The target is a DUF1566 domain-containing protein.

Target sequence: MSTTALQATFPAPDLSEGEIYVGVIANTAGELHHVVLLPGDNEGASWQDQMNWAKSVGGDLPTRIEHLFLLTNHRGQFERDAYWSNEPDTDPGYSGWAWFQYFDIGSQTSTRQSYELRARAVRRLSIQSFGNSDSAAPCSSEVSA

Starting binder sequence: METIKLSEAMIKTIKSIIEELKSQGLEVQIAVSPEDSENGSFFVGTRDKDDNVKVYVYKDGKLTEFKN

Predicted starting complex, target first:
């Protein structure tokens, strides 16, 4: 049997007790990383306290996009409650606000960073990128998606 | 142990989606879980220039916005 097609294989990294492997994320630059959901669900605290807590457990709060990924496949790993993301609200007039994810109804919005919400943390481990892209194809049907 | 397996066709599709959406001015993240990789599906997260975030599911040749 010959190897007529190669598949990219990404074995999960070694996991500690209570960690959950979420998957591989590739970004716009073609960089890849593993995402691992860390154990621990920290009850109500301010945004900055939850940022500090996530760092203290070896991780980070999820981004808005990562929260949506978690909602799709790991909703049961969260209480039906609001969870802080690592993203402050950058809209003018919203200084001191940050984004959070509701895991009961699935909506995302922002609120004042002093409000006390839950948090869970992720850690990210870099892996090799998808390599080089040459030229962009002309864009034609972008708005209907 | 969990493993993500991306066929050559999936890798080509993922790269094509990233380049297409990037050409539209979007930041893109592709997420693949072990289960999704076995089903030939994956998630596409986007952020536009106005800081709007969306997630789509790619499955069966279609890209469909994820709705909660």

All structures and outcomes here are computed predictions, untested by experiment.

Problem: The reference, meaning the best binder so far, is initially the starting sequence. Its K22 touches target T28, and its V53 touches target R64 and I65. Would K22I+V53F disrupt predicted binding?

Solution: No, it looks undisturbed, and the reference stays. Both new side chains keep the same partners, so these sites seem to tolerate greasier residues.

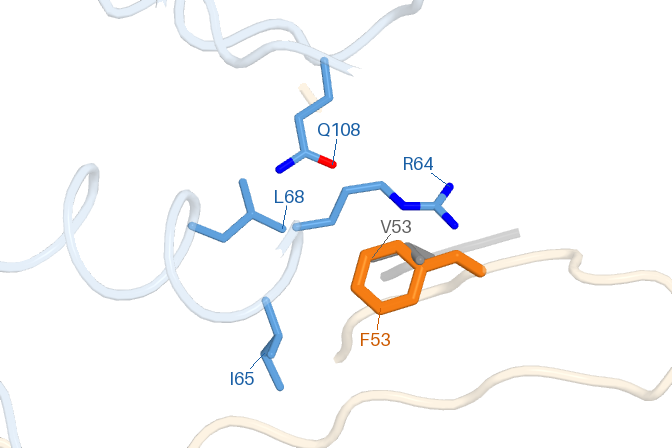
V53F near target R64 and I65, with the old side chain gray, the new one orange and target residues blue. These views use one predicted model apiece and draw its polar contacts as dashes; the text follows the consensus of the predictions, so the two can differ.

Problem: Binder L6 packs against target F10, and N68 hydrogen-bonds to target G106. Is L6A+N68G predicted to bind worse than the reference?

Solution: No, it is equivalent. A6 loses F10 but retains its backbone bond to target A8, while G68's backbone bonds to target R75. Neither original side chain appears essential.

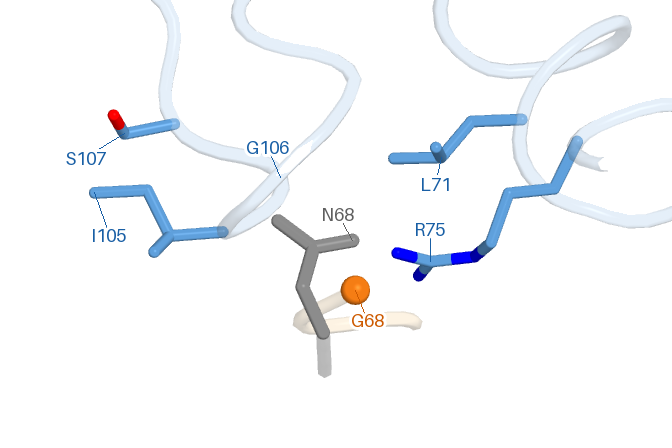
N68G near target R75 and G106.

Problem: Binder E2 touches target Y21, I11 grazes target A8, V53 meets target R64 and I65, and F66 covers target L71 and T72. Can E2F+I11A+V53I+F66M out-bind the reference?

Solution: No, it is predicted to fall short. F2 and I53 keep their partners, but A11 loses contact and M66 only brushes T72. Losing the aromatic cover on L71 may contribute.

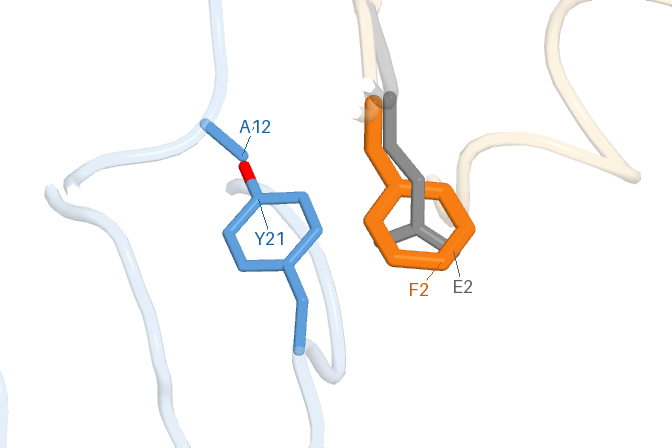
E2F near target A12 and Y21.

Problem: Binder E2 touches target Y21 and N68 bonds to target G106; I14 and E20 have no lasting contacts. Would you keep E2D+I14V+E20M+N68V or drop it?

Solution: Either way; predicted binding hardly shifts, so the reference stays. D2 loses Y21 and V68 loses the hydrogen bond, while V14 gains target F130, perhaps compensating.

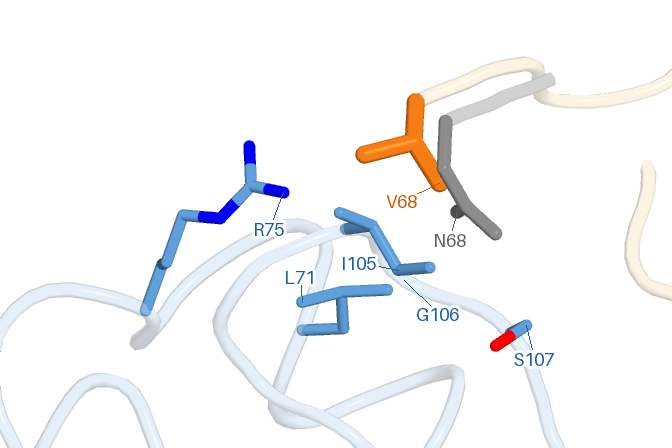
N68V near target I105 and G106.

Problem: Binder I4 nestles against target F10, Y21, G23 and V24, and F66 covers target L71 and T72. True or false: I4Q+F66M would favor predicted binding.

Solution: False; it would disfavor it. Polar Q4 loses Y21 and G23, and M66 loses L71. Either loss of hydrophobic packing could be responsible.

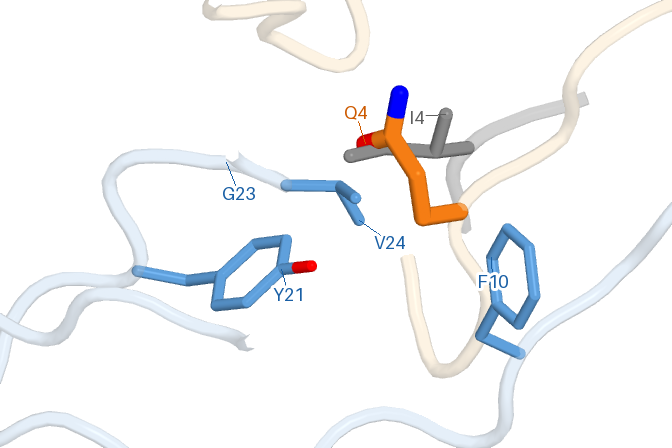
I4Q near target F10, Y21 and V24.

Problem: Binder I14 has no stable partner, while R47 forms a salt bridge with target E87 close to the positive target R64. Would I14T+R47H disrupt predicted binding?

Solution: No, it looks undisturbed. T14 remains free and H47 hydrogen-bonds to R64. Relief from charge repulsion may offset the lost bridge.

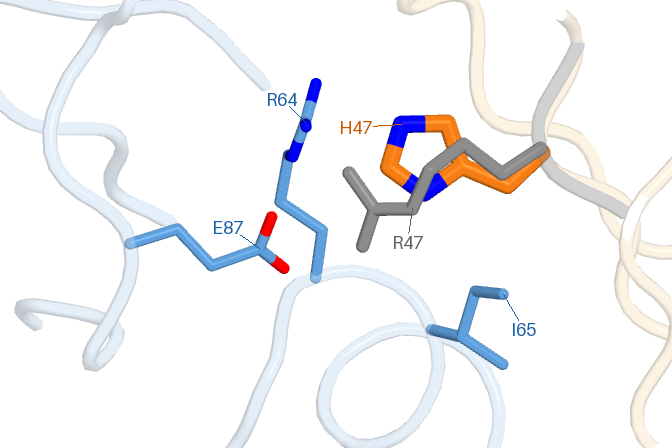
R47H near target R64 and E87.

Problem: Binder L6 rests on target F10, and N68 bonds to target G106. Is L6A+N68M predicted to bind worse than the reference?

Solution: No, it is equivalent. A6 again loses F10, while M68 trades the hydrogen bond for packing against target L68, L71 and G106. This end of the binder seems permissive.

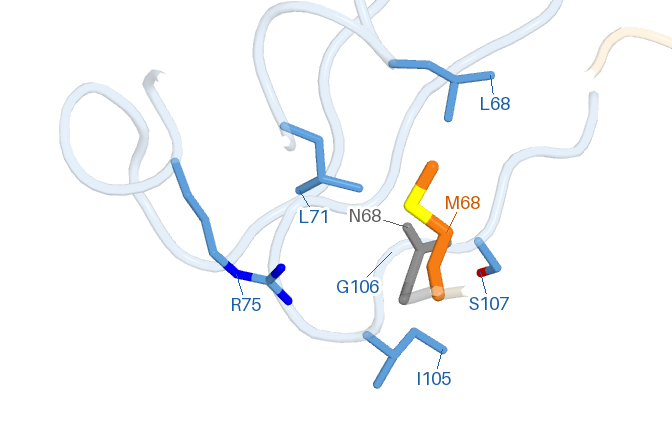
N68M near target L68, L71 and G106.

Problem: Binder E27 just brushes target T28. Can E27N out-bind the reference?

Solution: No, the prediction is a tie. N27 makes equally light contact, suggesting that the charge matters little here.

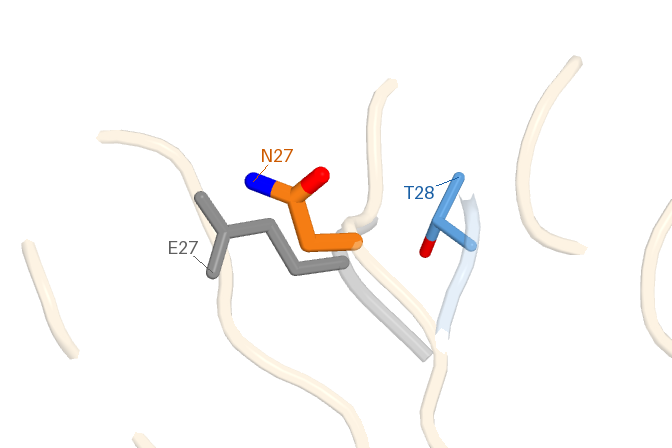
E27N near target T28.

Problem: Binder S33, in a loop after the second strand, lightly touches target V22, G23 and N73. Would you keep S33P or drop it?

Solution: Keep it; predicted binding improves, making this the reference. P33 has the same faint contacts, so they do not explain the gain. Proline may stiffen the loop in a useful shape.

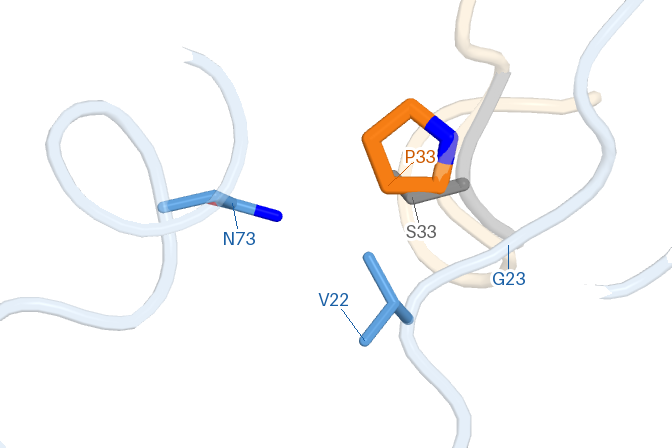
S33P near target V22, G23 and N73.

Problem: Binder I4 now packs against target F10, A12, Y21 and V24, and A31 against target F69. True or false: I4V+A31N would favor predicted binding.

Solution: True, and this mutant becomes the reference. V4 keeps all but V24, while N31 adds target I25. Valine suits a strand and asparagine reaches farther than alanine, but their contributions cannot be separated.

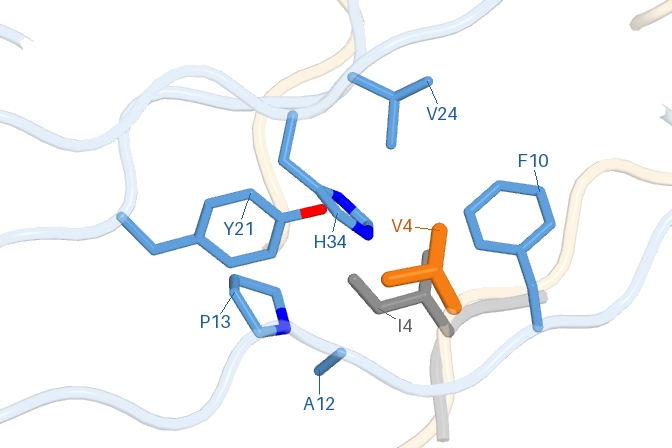
I4V near target F10, A12, Y21 and V24.

Problem: Binder I11 touches target Q7, A8 and F130; I18 and the backbone of V28 meet target T28; G45 grazes target I65 and F69. Would I11H+I18T+V28Q+G45W disrupt predicted binding?

Solution: Yes, severely, and no reliable complex emerges. Tryptophan may not fit where glycine sat, or replacing three hydrophobic residues may unsettle the fold.

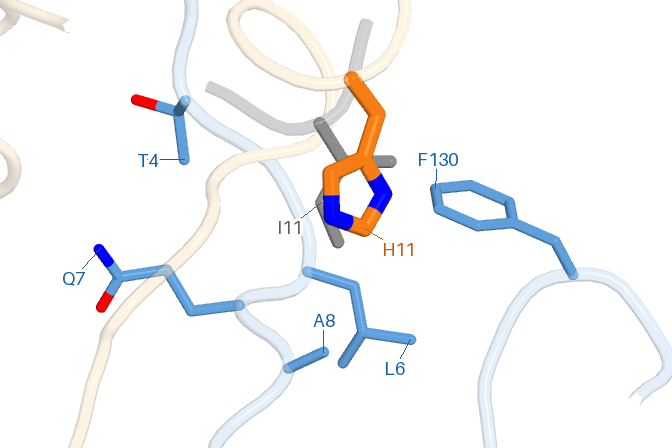
I11H near target Q7, A8 and F130.

Problem: Binder K5 skims target Q7, A8 and T9. Is K5S predicted to bind worse than the reference?

Solution: No, it is equivalent and is not carried forward. S5 hydrogen-bonds to T9, but bonds to target N73 and I105 disappear elsewhere, possibly cancelling any benefit.

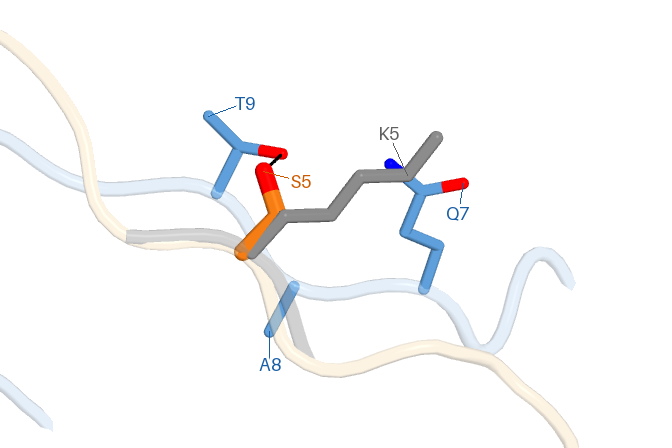
K5S near target T9.

Problem: Binder P33 grazes target V22, G23 and N73, and V55 packs against target L68 and F69. Can P33T+V55A out-bind the reference?

Solution: No, it is predicted to tie. T33 settles against N73, and A55 retains only L68. Proline is apparently replaceable in this combination.

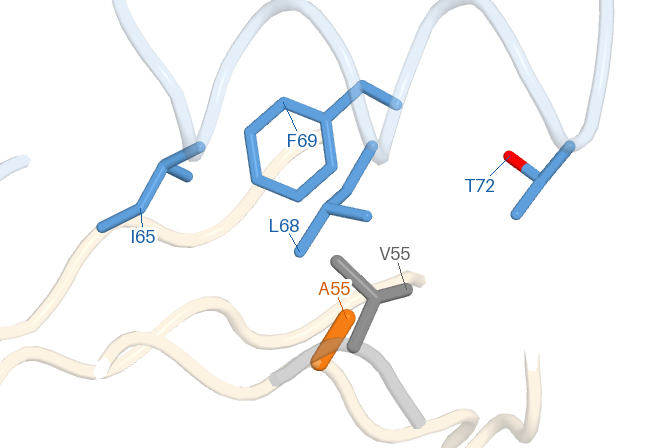
V55A near target L68 and F69.

Problem: Binder E8 brushes target A5, L6 and Q7; V28 and V32 pair backbones with target T28 and V24; V53 touches target R64 and I65. Would you keep E8S+V28F+V32N+V53Q or drop it?

Solution: Drop it; predicted binding suffers badly, with no trustworthy placement of the binder. Asparagine favors strands less than valine and might weaken the pairing, though any of these changes could contribute.

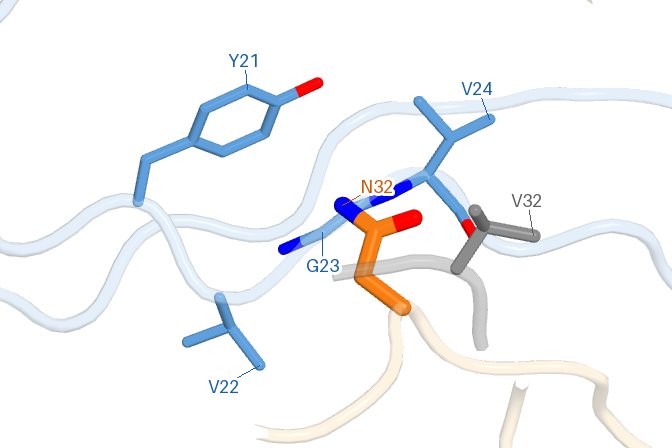
V32N, overlaid on the reference's pose, near target G23 and V24.

Problem: Binder S7 grazes target Q7; F43 touches target F69, T72 and N73; V53 meets target R64 and I65; F66 covers target L71 and T72. True or false: S7P+F43H+V53H+F66K would favor predicted binding.

Solution: False; it would disfavor it. P7 stays peripheral and both histidines keep their partners, but K66 loses L71, and binder R47 loses its salt bridge. More polar residues probably suit this largely hydrophobic helix face poorly.

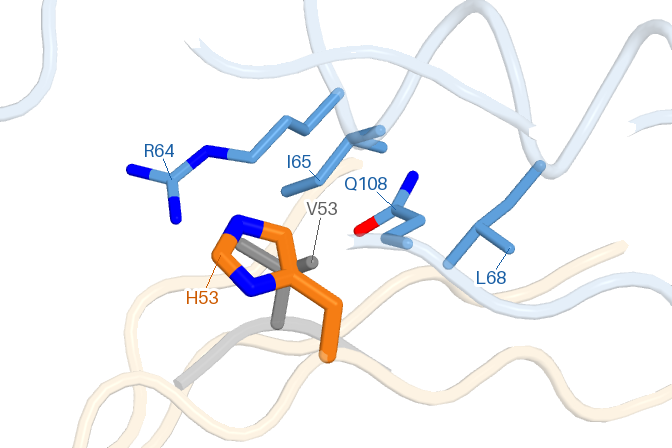
V53H near target R64 and I65.

Problem: Binder V4 touches target F10, A12 and Y21; V28 pairs with target T28; G45 grazes target I65 and F69; F66 covers target L71 and T72. Would V4F+V28F+G45I+F66Y disrupt predicted binding?

Solution: Yes, severely. F4 swaps A12 for target V24, and I45 presses against target I65, L68 and F69. Meanwhile F28 loses the backbone-to-backbone bond and Y66 loses L71. The extra bulk may pry the surfaces out of alignment.

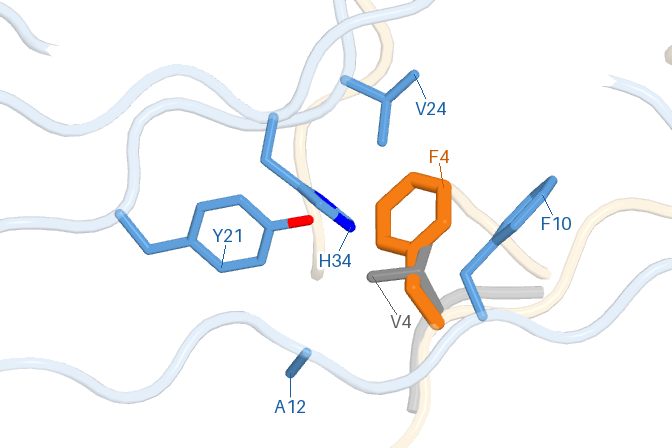
V4F near target F10, Y21 and V24.

Problem: Binder K5 skims target Q7, A8 and T9, and F43 touches target F69, T72 and N73; E38 and S41 lack steady partners. Is K5S+E38K+S41D+F43N predicted to bind worse than the reference?

Solution: No, it is better and becomes the reference. N43 keeps F69 and hydrogen-bonds to N73, plausibly suiting this polar edge. K5S alone was neutral, and K38 and D41 make no lasting contacts, though they could help indirectly.

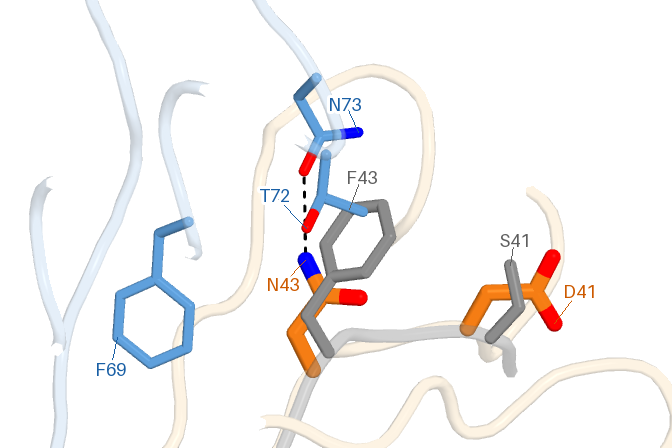
F43N and S41D near target F69, T72 and N73.

Problem: Binder V4 touches target F10, Y21 and V24; Q29 meets target I25, I65 and F69; I30 pairs with target A26; G45 grazes target I65 and F69. Can V4Q+Q29I+I30V+G45V out-bind the reference?

Solution: No, it is predicted to fall far short. Q4 loses Y21, I29 swaps I25 for target N27, and V30 stays paired. V45 contacts target I65, L68 and F69, but every mutant replacing G45 has fared very poorly, suggesting crowding.

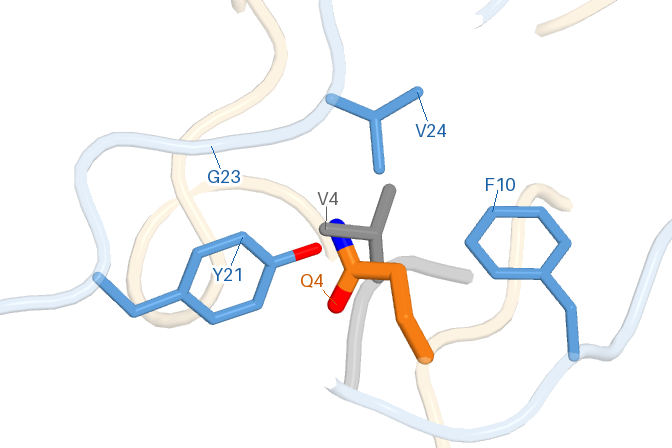
V4Q near target F10, Y21 and V24.

Problem: Binder E2, L6 and I14 touch target Y21, F10 and F130, respectively; E19 has no regular partner. Would you keep E2K+L6F+I14H+E19R or drop it?

Solution: Drop it; predicted binding suffers. F6 adds target V24 and R19 stays free, while K2 loses Y21 and H14 loses F130. Earlier mutants tolerated changes at 2 and 14, so these losses may not be the whole explanation.

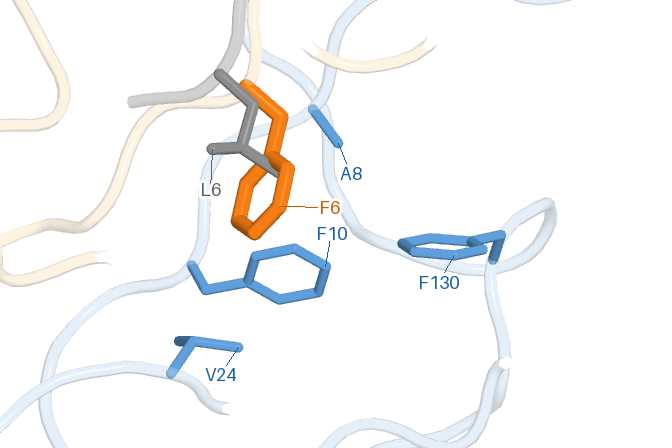
L6F near target F10 and V24.

The best design carries I4V+K5S+A31N+S33P+E38K+S41D+F43N and is predicted to bind far better than the start, with a confidently modelled interface.

Final binder sequence: METVSLSEAMIKTIKSIIEELKSQGLEVQINVPPEDSKNGDFNVGTRDKDDNVKVYVYKDGKLTEFKN

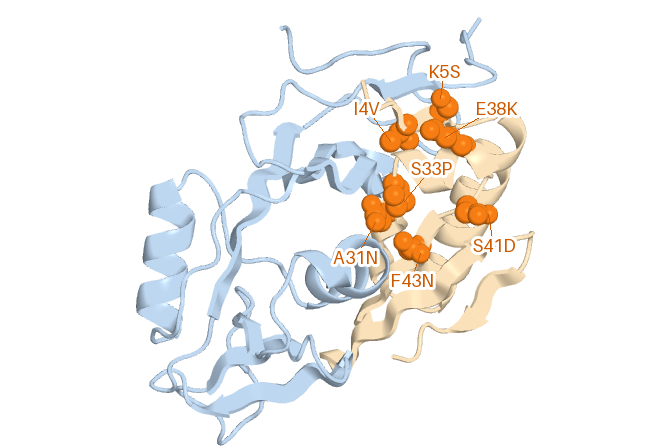
The final complex, with the target pale blue, the binder pale orange and changed side chains as orange spheres.

The predictions favor a binder anchored by backbone pairing: its positions 2, 4, 6 and 8 with target A12, F10, A8 and L6, and its positions 28, 30 and 32 with target T28, A26 and V24. They favor a compact hydrophobic residue at binder position 4 against target F10 and Y21, valines at 28 and 32, and proline at 33, although threonine also served there.

Against the target helix spanning R64 to N73, the favored binder has glycine at 45, hydrophobic residues at 53 and 55, phenylalanine at 66, and asparagines at 31 and 43 beside target F69. Binder positions 5, 27, 47 and 68 look forgiving. The predictions argue against enlarging G45, placing glutamine at 4, or replacing V28 or F66, though each warning comes from mutants with several changes.